# Variants of a minibinder against glutamate mutase sigma subunit 1

Target, glutamate mutase sigma subunit 1 from Haloarcula marismortui: MTGKYMPRTVILGVIGSDAHVVGITILEQALSAAGFEVINLGVQTAQDEFVSAAKSHDAEAVLVSSLYGHARQDCEGLHDELDDAGLDVLTYVGGNLAVGQSDFEETQATFRQMGFDRVFDAETDPEEAIEMLREDLQLTTTEAEQIRVDG

Starting minibinder, 93 residues: SMSLEEQRAYMLKILNNVYQEGAQLVRRAREENADAAEVRMLKQALKDNIQQFLDFARGIKDPELRAEIFRKFDEVAGDLEELLRQLQELIDQ

Co-folded model of the target and the binder:
């Protein structure tokens, strides 16, 4: 009856034209072992596929992977589409996200300005991302108005 | 920590996904008449997926499991080479 005993659902995919599959396979396995229900959209996933899956599965998070170097362009507008669909979900992005010679802090700022809650580089251990997800979902399942007032 | 049986299943799942996604890349590129620049990027992604699998396989500490995983790779290596050849053919058109 409580959300604590039902699997938390996350959407996972490689955005845009990118076809790098090994990382999302590893992350899917790690998420499943941690007790999440994972909807893995695979590679070459369009923005509307992420949004449709998040809505259809009542997902709590959308985890986006990109190794092609086009992540900024591919992710542009994703949060507007999530908002238009009425979705209040966590969003993570990870992979080879840097544009040109940007350092990671500049990269994080860019993707956080798009609306991503967490930004990871390509070498982030899946367990680190899962720890962040568990932390953030507790904040999401807590009454959000209390967190916003305190924050 | 994973048992050896869990590591085996995990590595074989990665290998299967590398092959299945690779086969799908070739089919989609043909069906959508992907241009040469796009097909080059898809070929590189398949090569990267194969290399990442091999890097993980080299990291297996148990020598018998490592040898088994490389034998499984060898069983599909020809099929992976054929997918790369087909992507190269699309580039050359």
């Amino acid at each position: 009856m409580t959300g604590k005993y039902m699997p938390r659902t996350v959407i996972l995919g490689v955005i845009g034209s990118d076809a790098h599959v090994v990382g999302i396979t590893i992350l899917e396995q790690a998420l499943s072992a941690a007790g999440f229900e994972v909807i893995n959209l695979g590679v070459q996933t369009a923005q509307d596929e992420f949004v449709s899956a998040a809505k259809s599965h009542d997902a709590e998070a959308v985890l986006v992977s990109s190794l092609y170097g086009h992540a900024r362009q591919d992710c542009e507008g994703l949060h507007d589409e999530l908002d238009d669909a009425g979705l209040d979900v966590l969003t993570y992005v990870g992979g080879n996200l840097a544009v040109g010679q940007s350092d990671f802090e500049e990269t994080q700022a860019t993707f956080r300005q798009m609306g991503f809650d967490r930004v990871f580089d390509a070498e982030t251990d899946p367990e680190e991302a899962i720890e962040m997800l568990r932390e953030d979902l507790q904040l999401t399942t807590t009454e959000a108005e209390q967190i916003r007032v305190d924050g | 920590s994973m048992s050896l049986e869990e590591q085996r299943a995990y590595m074989l799942k990665i290998l299967n996904n590398v092959y299945q996604e690779g086969a799908q890349l070739v089919r989609r590129a043909r069906e959508e008449n992907a241009d040469a620049a796009e097909v080059r990027m898809l070929k590189q992604a398949l090569k990267d997926n194969i290399q990442q699998f091999l890097d993980f396989a080299r990291g297996i500490k148990d020598p018998e499991l490592r040898a088994e995983i490389f034998r499984k790779f060898d069983e599909v290596a020809g099929d992976l080479e054929e997918l790369l050849r087909q992507l190269q053919e699309l580039i050359d058109q």

The target site combined a helical surface (Val22, Thr25, Ile26, Glu28, Gln29) with loops carrying Ser17, Ala19, His20, Val21, Val43, Gln44, Tyr68 and His70. The binder faced it with its first two helices.

All structures and binding outcomes here were computed, and none was measured. Each mutant was compared with the parent, the best design at that point.

## K13R+M41L+F56L

Binder Lys13, on helix 1, formed a salt bridge with target Glu28. On helix 2, Met41 lay against target Tyr68 and His70, and Phe56 against target Val22 and Ile26. With these changes, predicted association improved, and the mutant became the parent. Arg13 rested against target Gln29, while both leucines only grazed the target. These contacts did not explain the gain, and no single change could be credited.

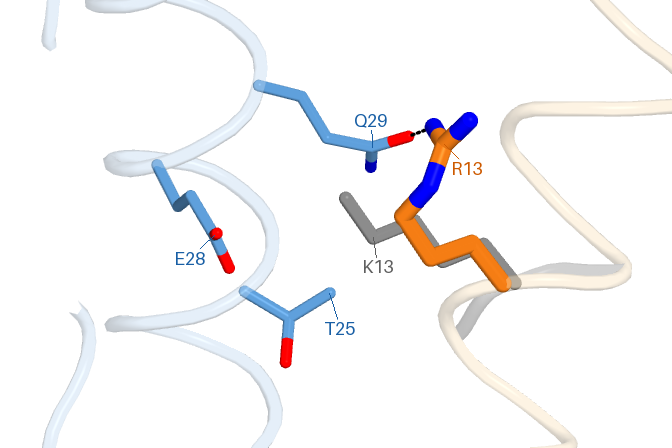
K13R near target Thr25, Glu28 and Gln29, with the old side chain gray, the new one orange and target residues blue. Here and below, any dashes link polar atoms that lie close in one sampled model; the text counts only contacts that most of the models share.

## E38H

Binder Glu38, on helix 2, just reached target Ser17. E38H appeared inconsequential for modelled binding and was not kept. The histidine skimmed target Ser17, Gln44 and Tyr68, perhaps too lightly to matter.

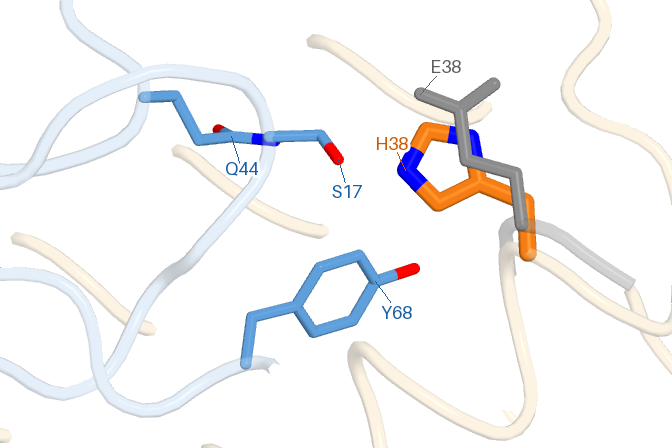
E38H beside target Ser17, Gln44 and Tyr68.

## L25A

Binder Leu25, on helix 1, leaned on target Ala19 and Gln44. Once L25A was in the sequence, computed affinity was about unchanged, and the parent stayed. Alanine kept only a faint contact with target Gln44. Binder Leu41 engaged target Tyr68, possibly offsetting contacts lost along helix 1.

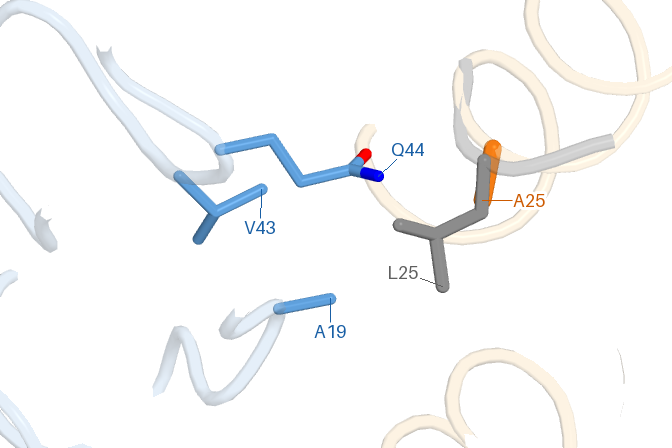
L25A with target Ala19, Val43 and Gln44.

## I14S

Binder Ile14, on helix 1, sat against target Val22 and Thr25. On this prediction, I14S would make binding much weaker, so it was dropped. The binder could no longer be placed reliably. Small, polar serine probably could not replace the nonpolar surface that isoleucine offered the target helix.

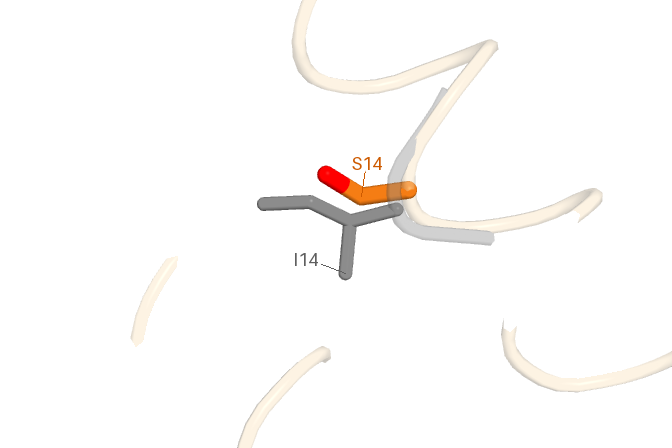
I14S, with the old binder laid onto the new pose and no target residue close enough to draw.

## L56V

Binder Leu56 lightly brushed target Val22 and Ile26. L56V spared predicted affinity and was not carried forward. Valine grazed only target Ile26, which binder Tyr10 and Ile14 now also contacted, suggesting that neighbors could cover this patch.

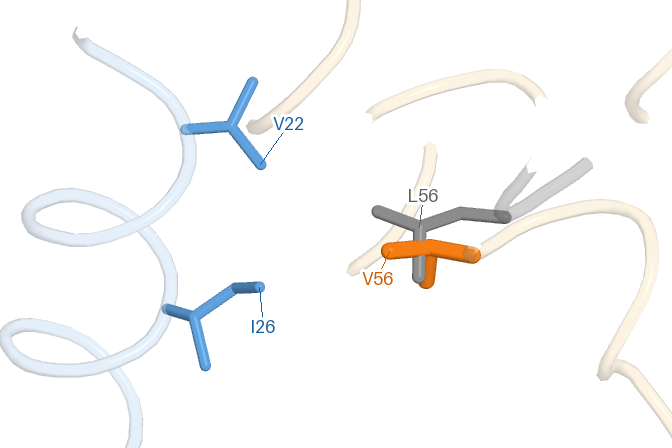
L56V near target Val22 and Ile26.

## E21M+R28S+A45K

On helix 1, binder Glu21 touched target Val21 and Val43, and Arg28 hydrogen-bonded to the backbone of target Gln44. Ala45, on helix 2, fitted against target Ala19 and His20. With these changes, the binder was predicted to bind far less tightly, and the parent stayed. No dependable arrangement of the complex emerged. Crowding by lysine or loss of the arginine's bond could have contributed, but the effects were not separable.

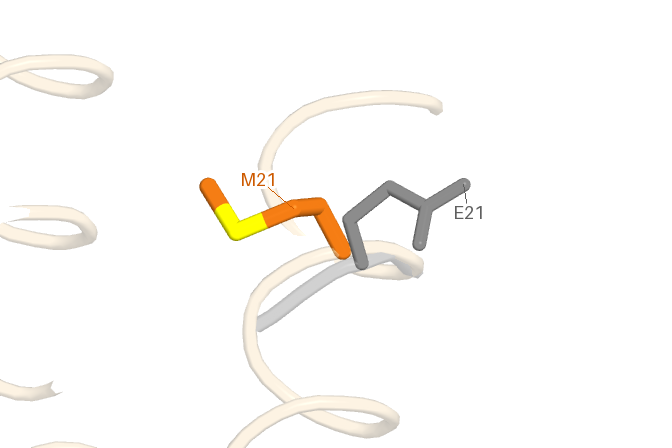
E21M, with the old binder superposed on the new pose and no target residue within drawing distance.

## E21A

Binder Glu21 held a charged side chain against the nonpolar target residues Val21 and Val43. With E21A, modelled association improved greatly, and the mutant became the parent. Alanine kept both contacts, binder Asn17 reached target Val21, and binder Gln24 hydrogen-bonded to the backbone of target Val43. Removing the carboxylate probably avoided the cost of stripping water from a charge and allowed a closer fit.

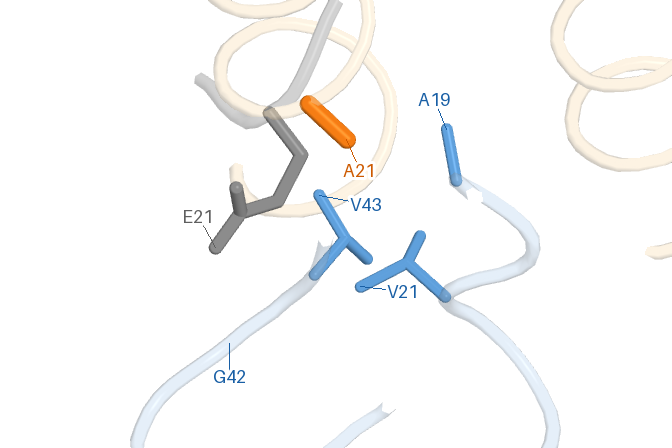
E21A among target Ala19, Val21, Gly42 and Val43.

## L25A on the Ala21 parent

Binder Leu25 now rested on target Ala19 alone. L25A appeared beneficial to predicted binding and was carried forward. Alanine made only glancing contact with target Ala19 and Gln44, so the contacts offered little explanation. Since the same change had been neutral alongside binder Glu21, trimming the leucine may have helped only once position 21, a helical turn away, was also small.

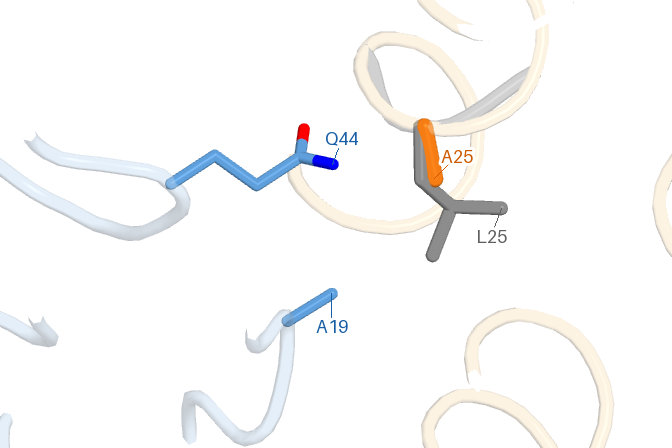
L25A beside target Ala19 and Gln44.

## L41D

Binder Leu41 lay against target Tyr68. Once L41D was in place, expected affinity was much the same, and leucine was retained. Aspartate just reached target His70, while binder Leu56 settled against target Ile26. The tyrosine contact seemed dispensable.

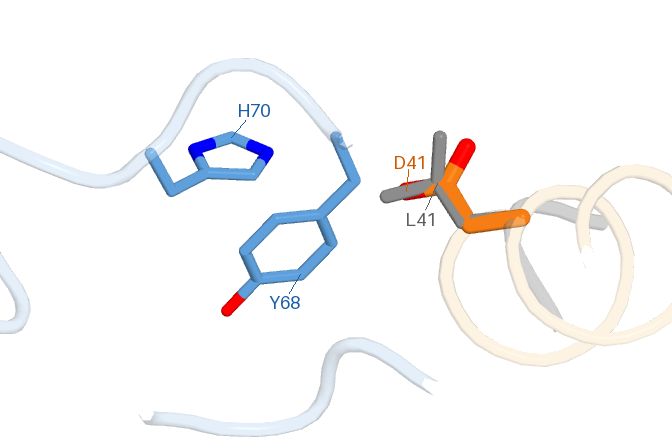
L41D with target Tyr68 and His70.

## R13T+A45H+N49L

Binder Arg13 now formed a salt bridge with target Glu28 and a hydrogen bond with target Gln29. On helix 2, Ala45 met target Ala19 and His20, and Asn49 bonded to the backbone of target Ala19 and Val21. On this prediction, the changes would make binding far weaker, and they were discarded. The binder's position was too uncertain to assign contacts. Leucine's side chain cannot hydrogen-bond, and histidine may have crowded the target loop, though neither change was tested alone.

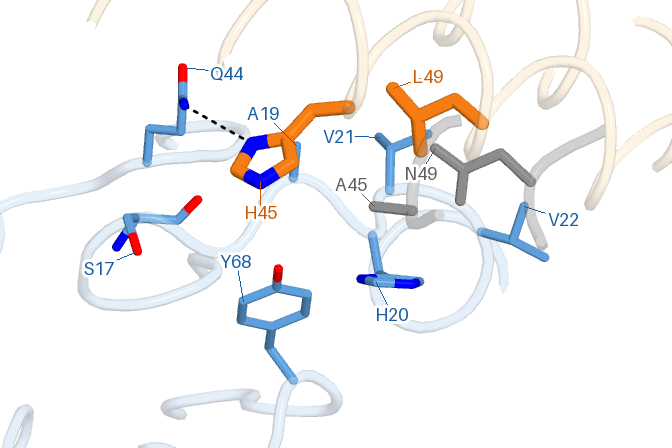
N49L and A45H with target Ser17, Ala19, His20, Val21, Val22, Gln44 and Tyr68.

## Y10F

Binder Tyr10, on helix 1, covered target Ile26 and Gln29. Y10F left computed affinity essentially intact, and the parent stayed. Phenylalanine kept both contacts and added target Thr25, suggesting that the hydroxyl contributed little.

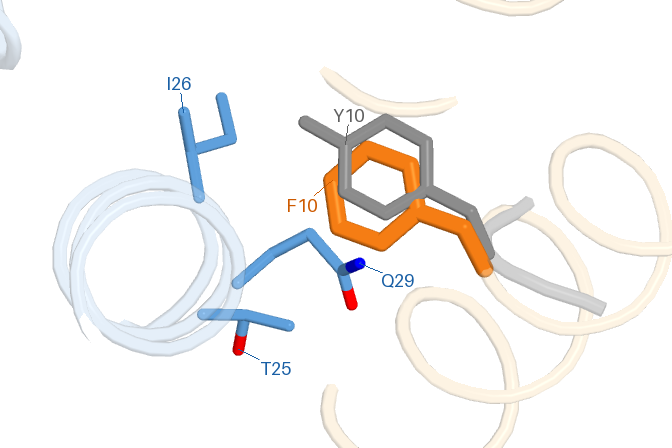
Y10F near target Thr25, Ile26 and Gln29.

## Q24N

Binder Gln24, on helix 1, hydrogen-bonded to target Gln44 and the backbone of target Val43. With Q24N, the modelled binder appeared to bind about as tightly, and the change was not kept. The shorter amide lost both bonds, which may have been worth little in competition with water.

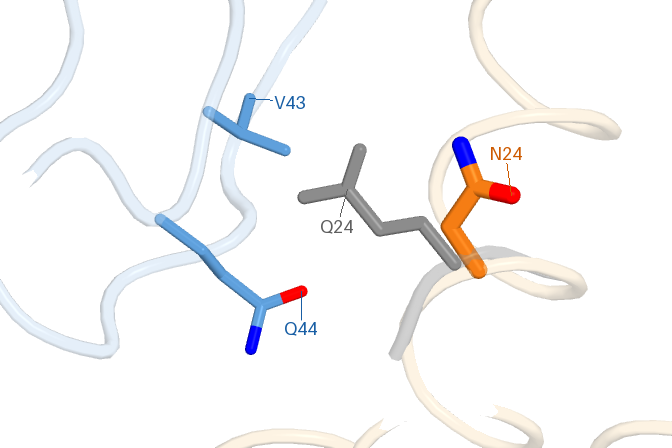
Q24N beside target Val43 and Gln44.

## Q20R+Q24R+Q52E

Binder Gln20, on helix 1, had no lasting target contact, Gln24 bonded to target Val43 and Gln44, and Gln52, on helix 2, touched target Val22. With these changes, predicted association seemed to hold, and the parent stayed. Arg20 remained unengaged, Arg24 bonded to the backbone of target Val43 and Gln44, and Glu52 still met target Val22. The new side chains apparently filled similar roles despite their charges.

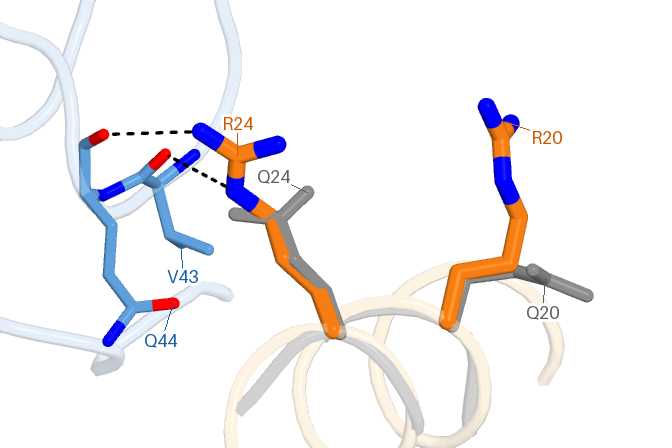
Q24R and Q20R with target Val43 and Gln44.

## E5A

Binder Glu5, early in helix 1, made no consistent contact with the target. E5A appeared inconsequential for computed binding and was set aside. Alanine made none either, as expected outside the interface.

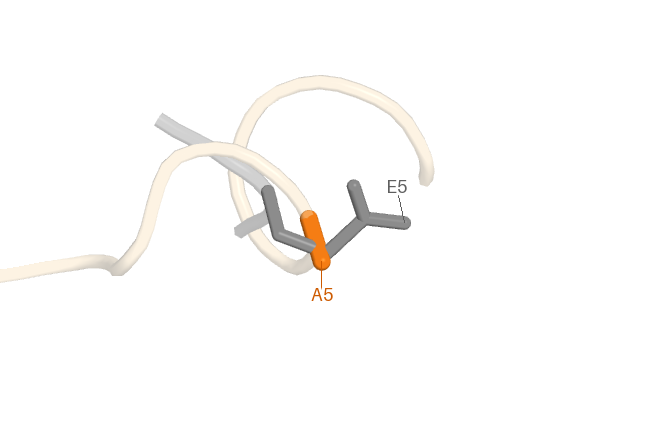
E5A, with no target residue near enough to show.

## R13K+L41M+N49D

Binder Arg13 engaged target Glu28 and Gln29, Leu41 touched target Tyr68, and Asn49 bonded to the backbone of target Ala19 and Val21. Once these changes were in, predicted affinity was about unchanged, and the parent stayed. Lysine kept the salt bridge, and methionine reached target Tyr68 and His70. Asp49 bonded to the backbone of target Val21 and Val22, suggesting that a polar group of similar size could stand in for asparagine.

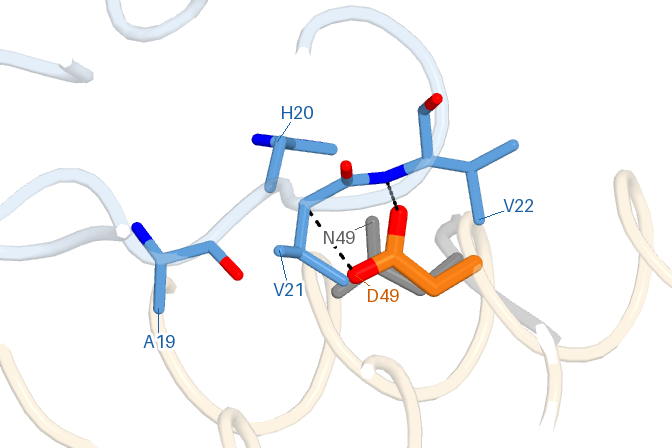
N49D among target Ala19, His20, Val21 and Val22.

## Y10L+R13K+Q24K

Binder Tyr10 contacted target Ile26 and Gln29, Arg13 engaged target Glu28 and Gln29, and Gln24 bonded to target Val43 and Gln44. On this prediction, binding would be little different, and the mutant was not kept. Leu10 still touched target Gln29, Lys13 paired with target Glu28, and Lys24 bonded to the backbone of target Val43. Partial preservation of the contacts was apparently enough.

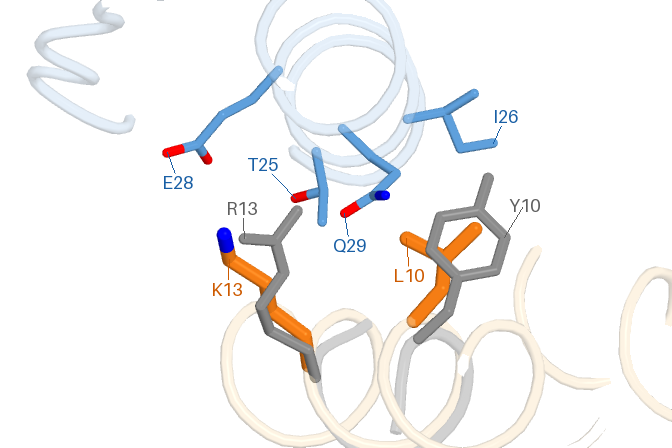
R13K and Y10L near target Thr25, Ile26, Glu28 and Gln29.

## R13Y+N17T+R28Q

Along helix 1, binder Arg13 paired with target Glu28, Asn17 hydrogen-bonded to target Thr25, and Arg28 bonded to the backbone of target Gln44. The changes severely compromised predicted affinity and were dropped. Tyr13 replaced the salt bridge with a hydrogen bond, while Thr17 and Gln28 stayed in contact but lost their bonds. These polar losses probably mattered, although their individual shares were unknown.

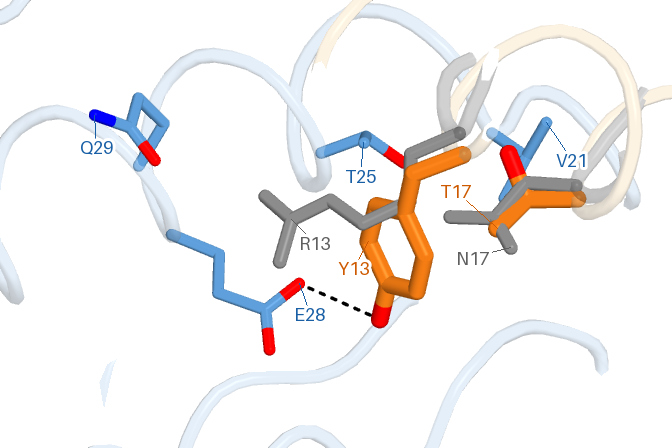
R13Y and N17T with target Val21, Thr25, Glu28 and Gln29.

## R13S+I14M+E38Y

Binder Arg13 engaged target Glu28 and Gln29, Ile14 lay against target Val22 and Thr25, and Glu38 now hydrogen-bonded to target Ser17. With these changes, the binder was predicted to bind about as tightly, and the parent stayed. Ser13 lost steady contact, Met14 kept isoleucine's partners, and Tyr38 touched target Ser17 and bonded to target Gln44. Methionine probably supplied the nonpolar bulk that serine had lacked at position 14, and the salt bridge seemed dispensable in this setting.

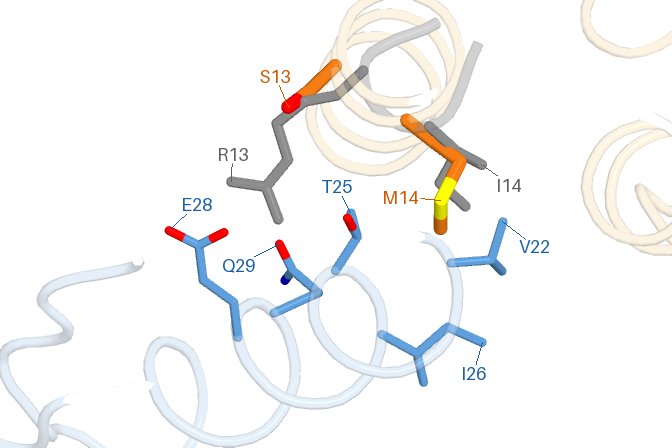
I14M and R13S with target Val22, Thr25, Ile26, Glu28 and Gln29.

## K13R+E21A+L25A+M41L+F56L

The best design overall carried these five changes and was predicted to bind far better than the start, with a confidently modelled interface.

Final sequence: SMSLEEQRAYMLRILNNVYQAGAQAVRRAREENADAAEVRLLKQALKDNIQQFLDLARGIKDPELRAEIFRKFDEVAGDLEELLRQLQELIDQ

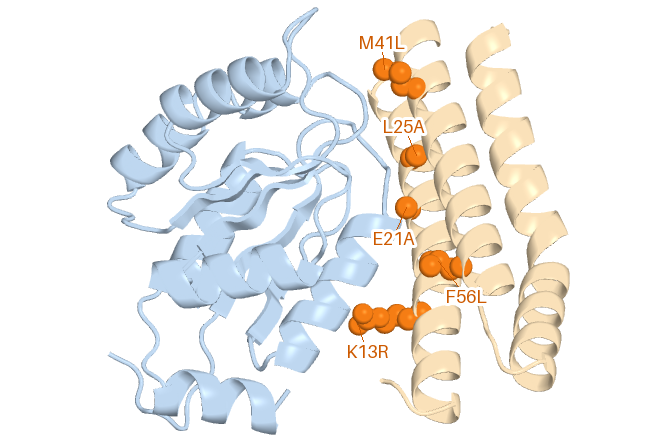
The whole final complex, with the target pale blue, the binder pale orange and side chains that differ from the start as orange spheres.

## What this target wants from a binder

The predictions favored a sizeable nonpolar side chain at binder position 14, against target Val22 and Thr25, and alanine at position 21, against target Val21 and Val43. With Ala21 present, they also favored alanine at binder position 25.

Less directly, combined changes supported keeping binder Ala45 small, Asn or Asp at position 49 for the target's loop backbone, and Asn17 and Arg28 for hydrogen bonds to target Thr25 and Gln44. Binder Asp48 bonded to target His20 but was never varied. Binder positions 10, 13, 24, 38, 41, 52 and 56 each tolerated some substitution.

The predictions argued most clearly against serine at binder position 14 and glutamate at 21. They also disfavored combinations that put bulk at position 45 or removed the hydrogen bonds of positions 17, 28 or 49.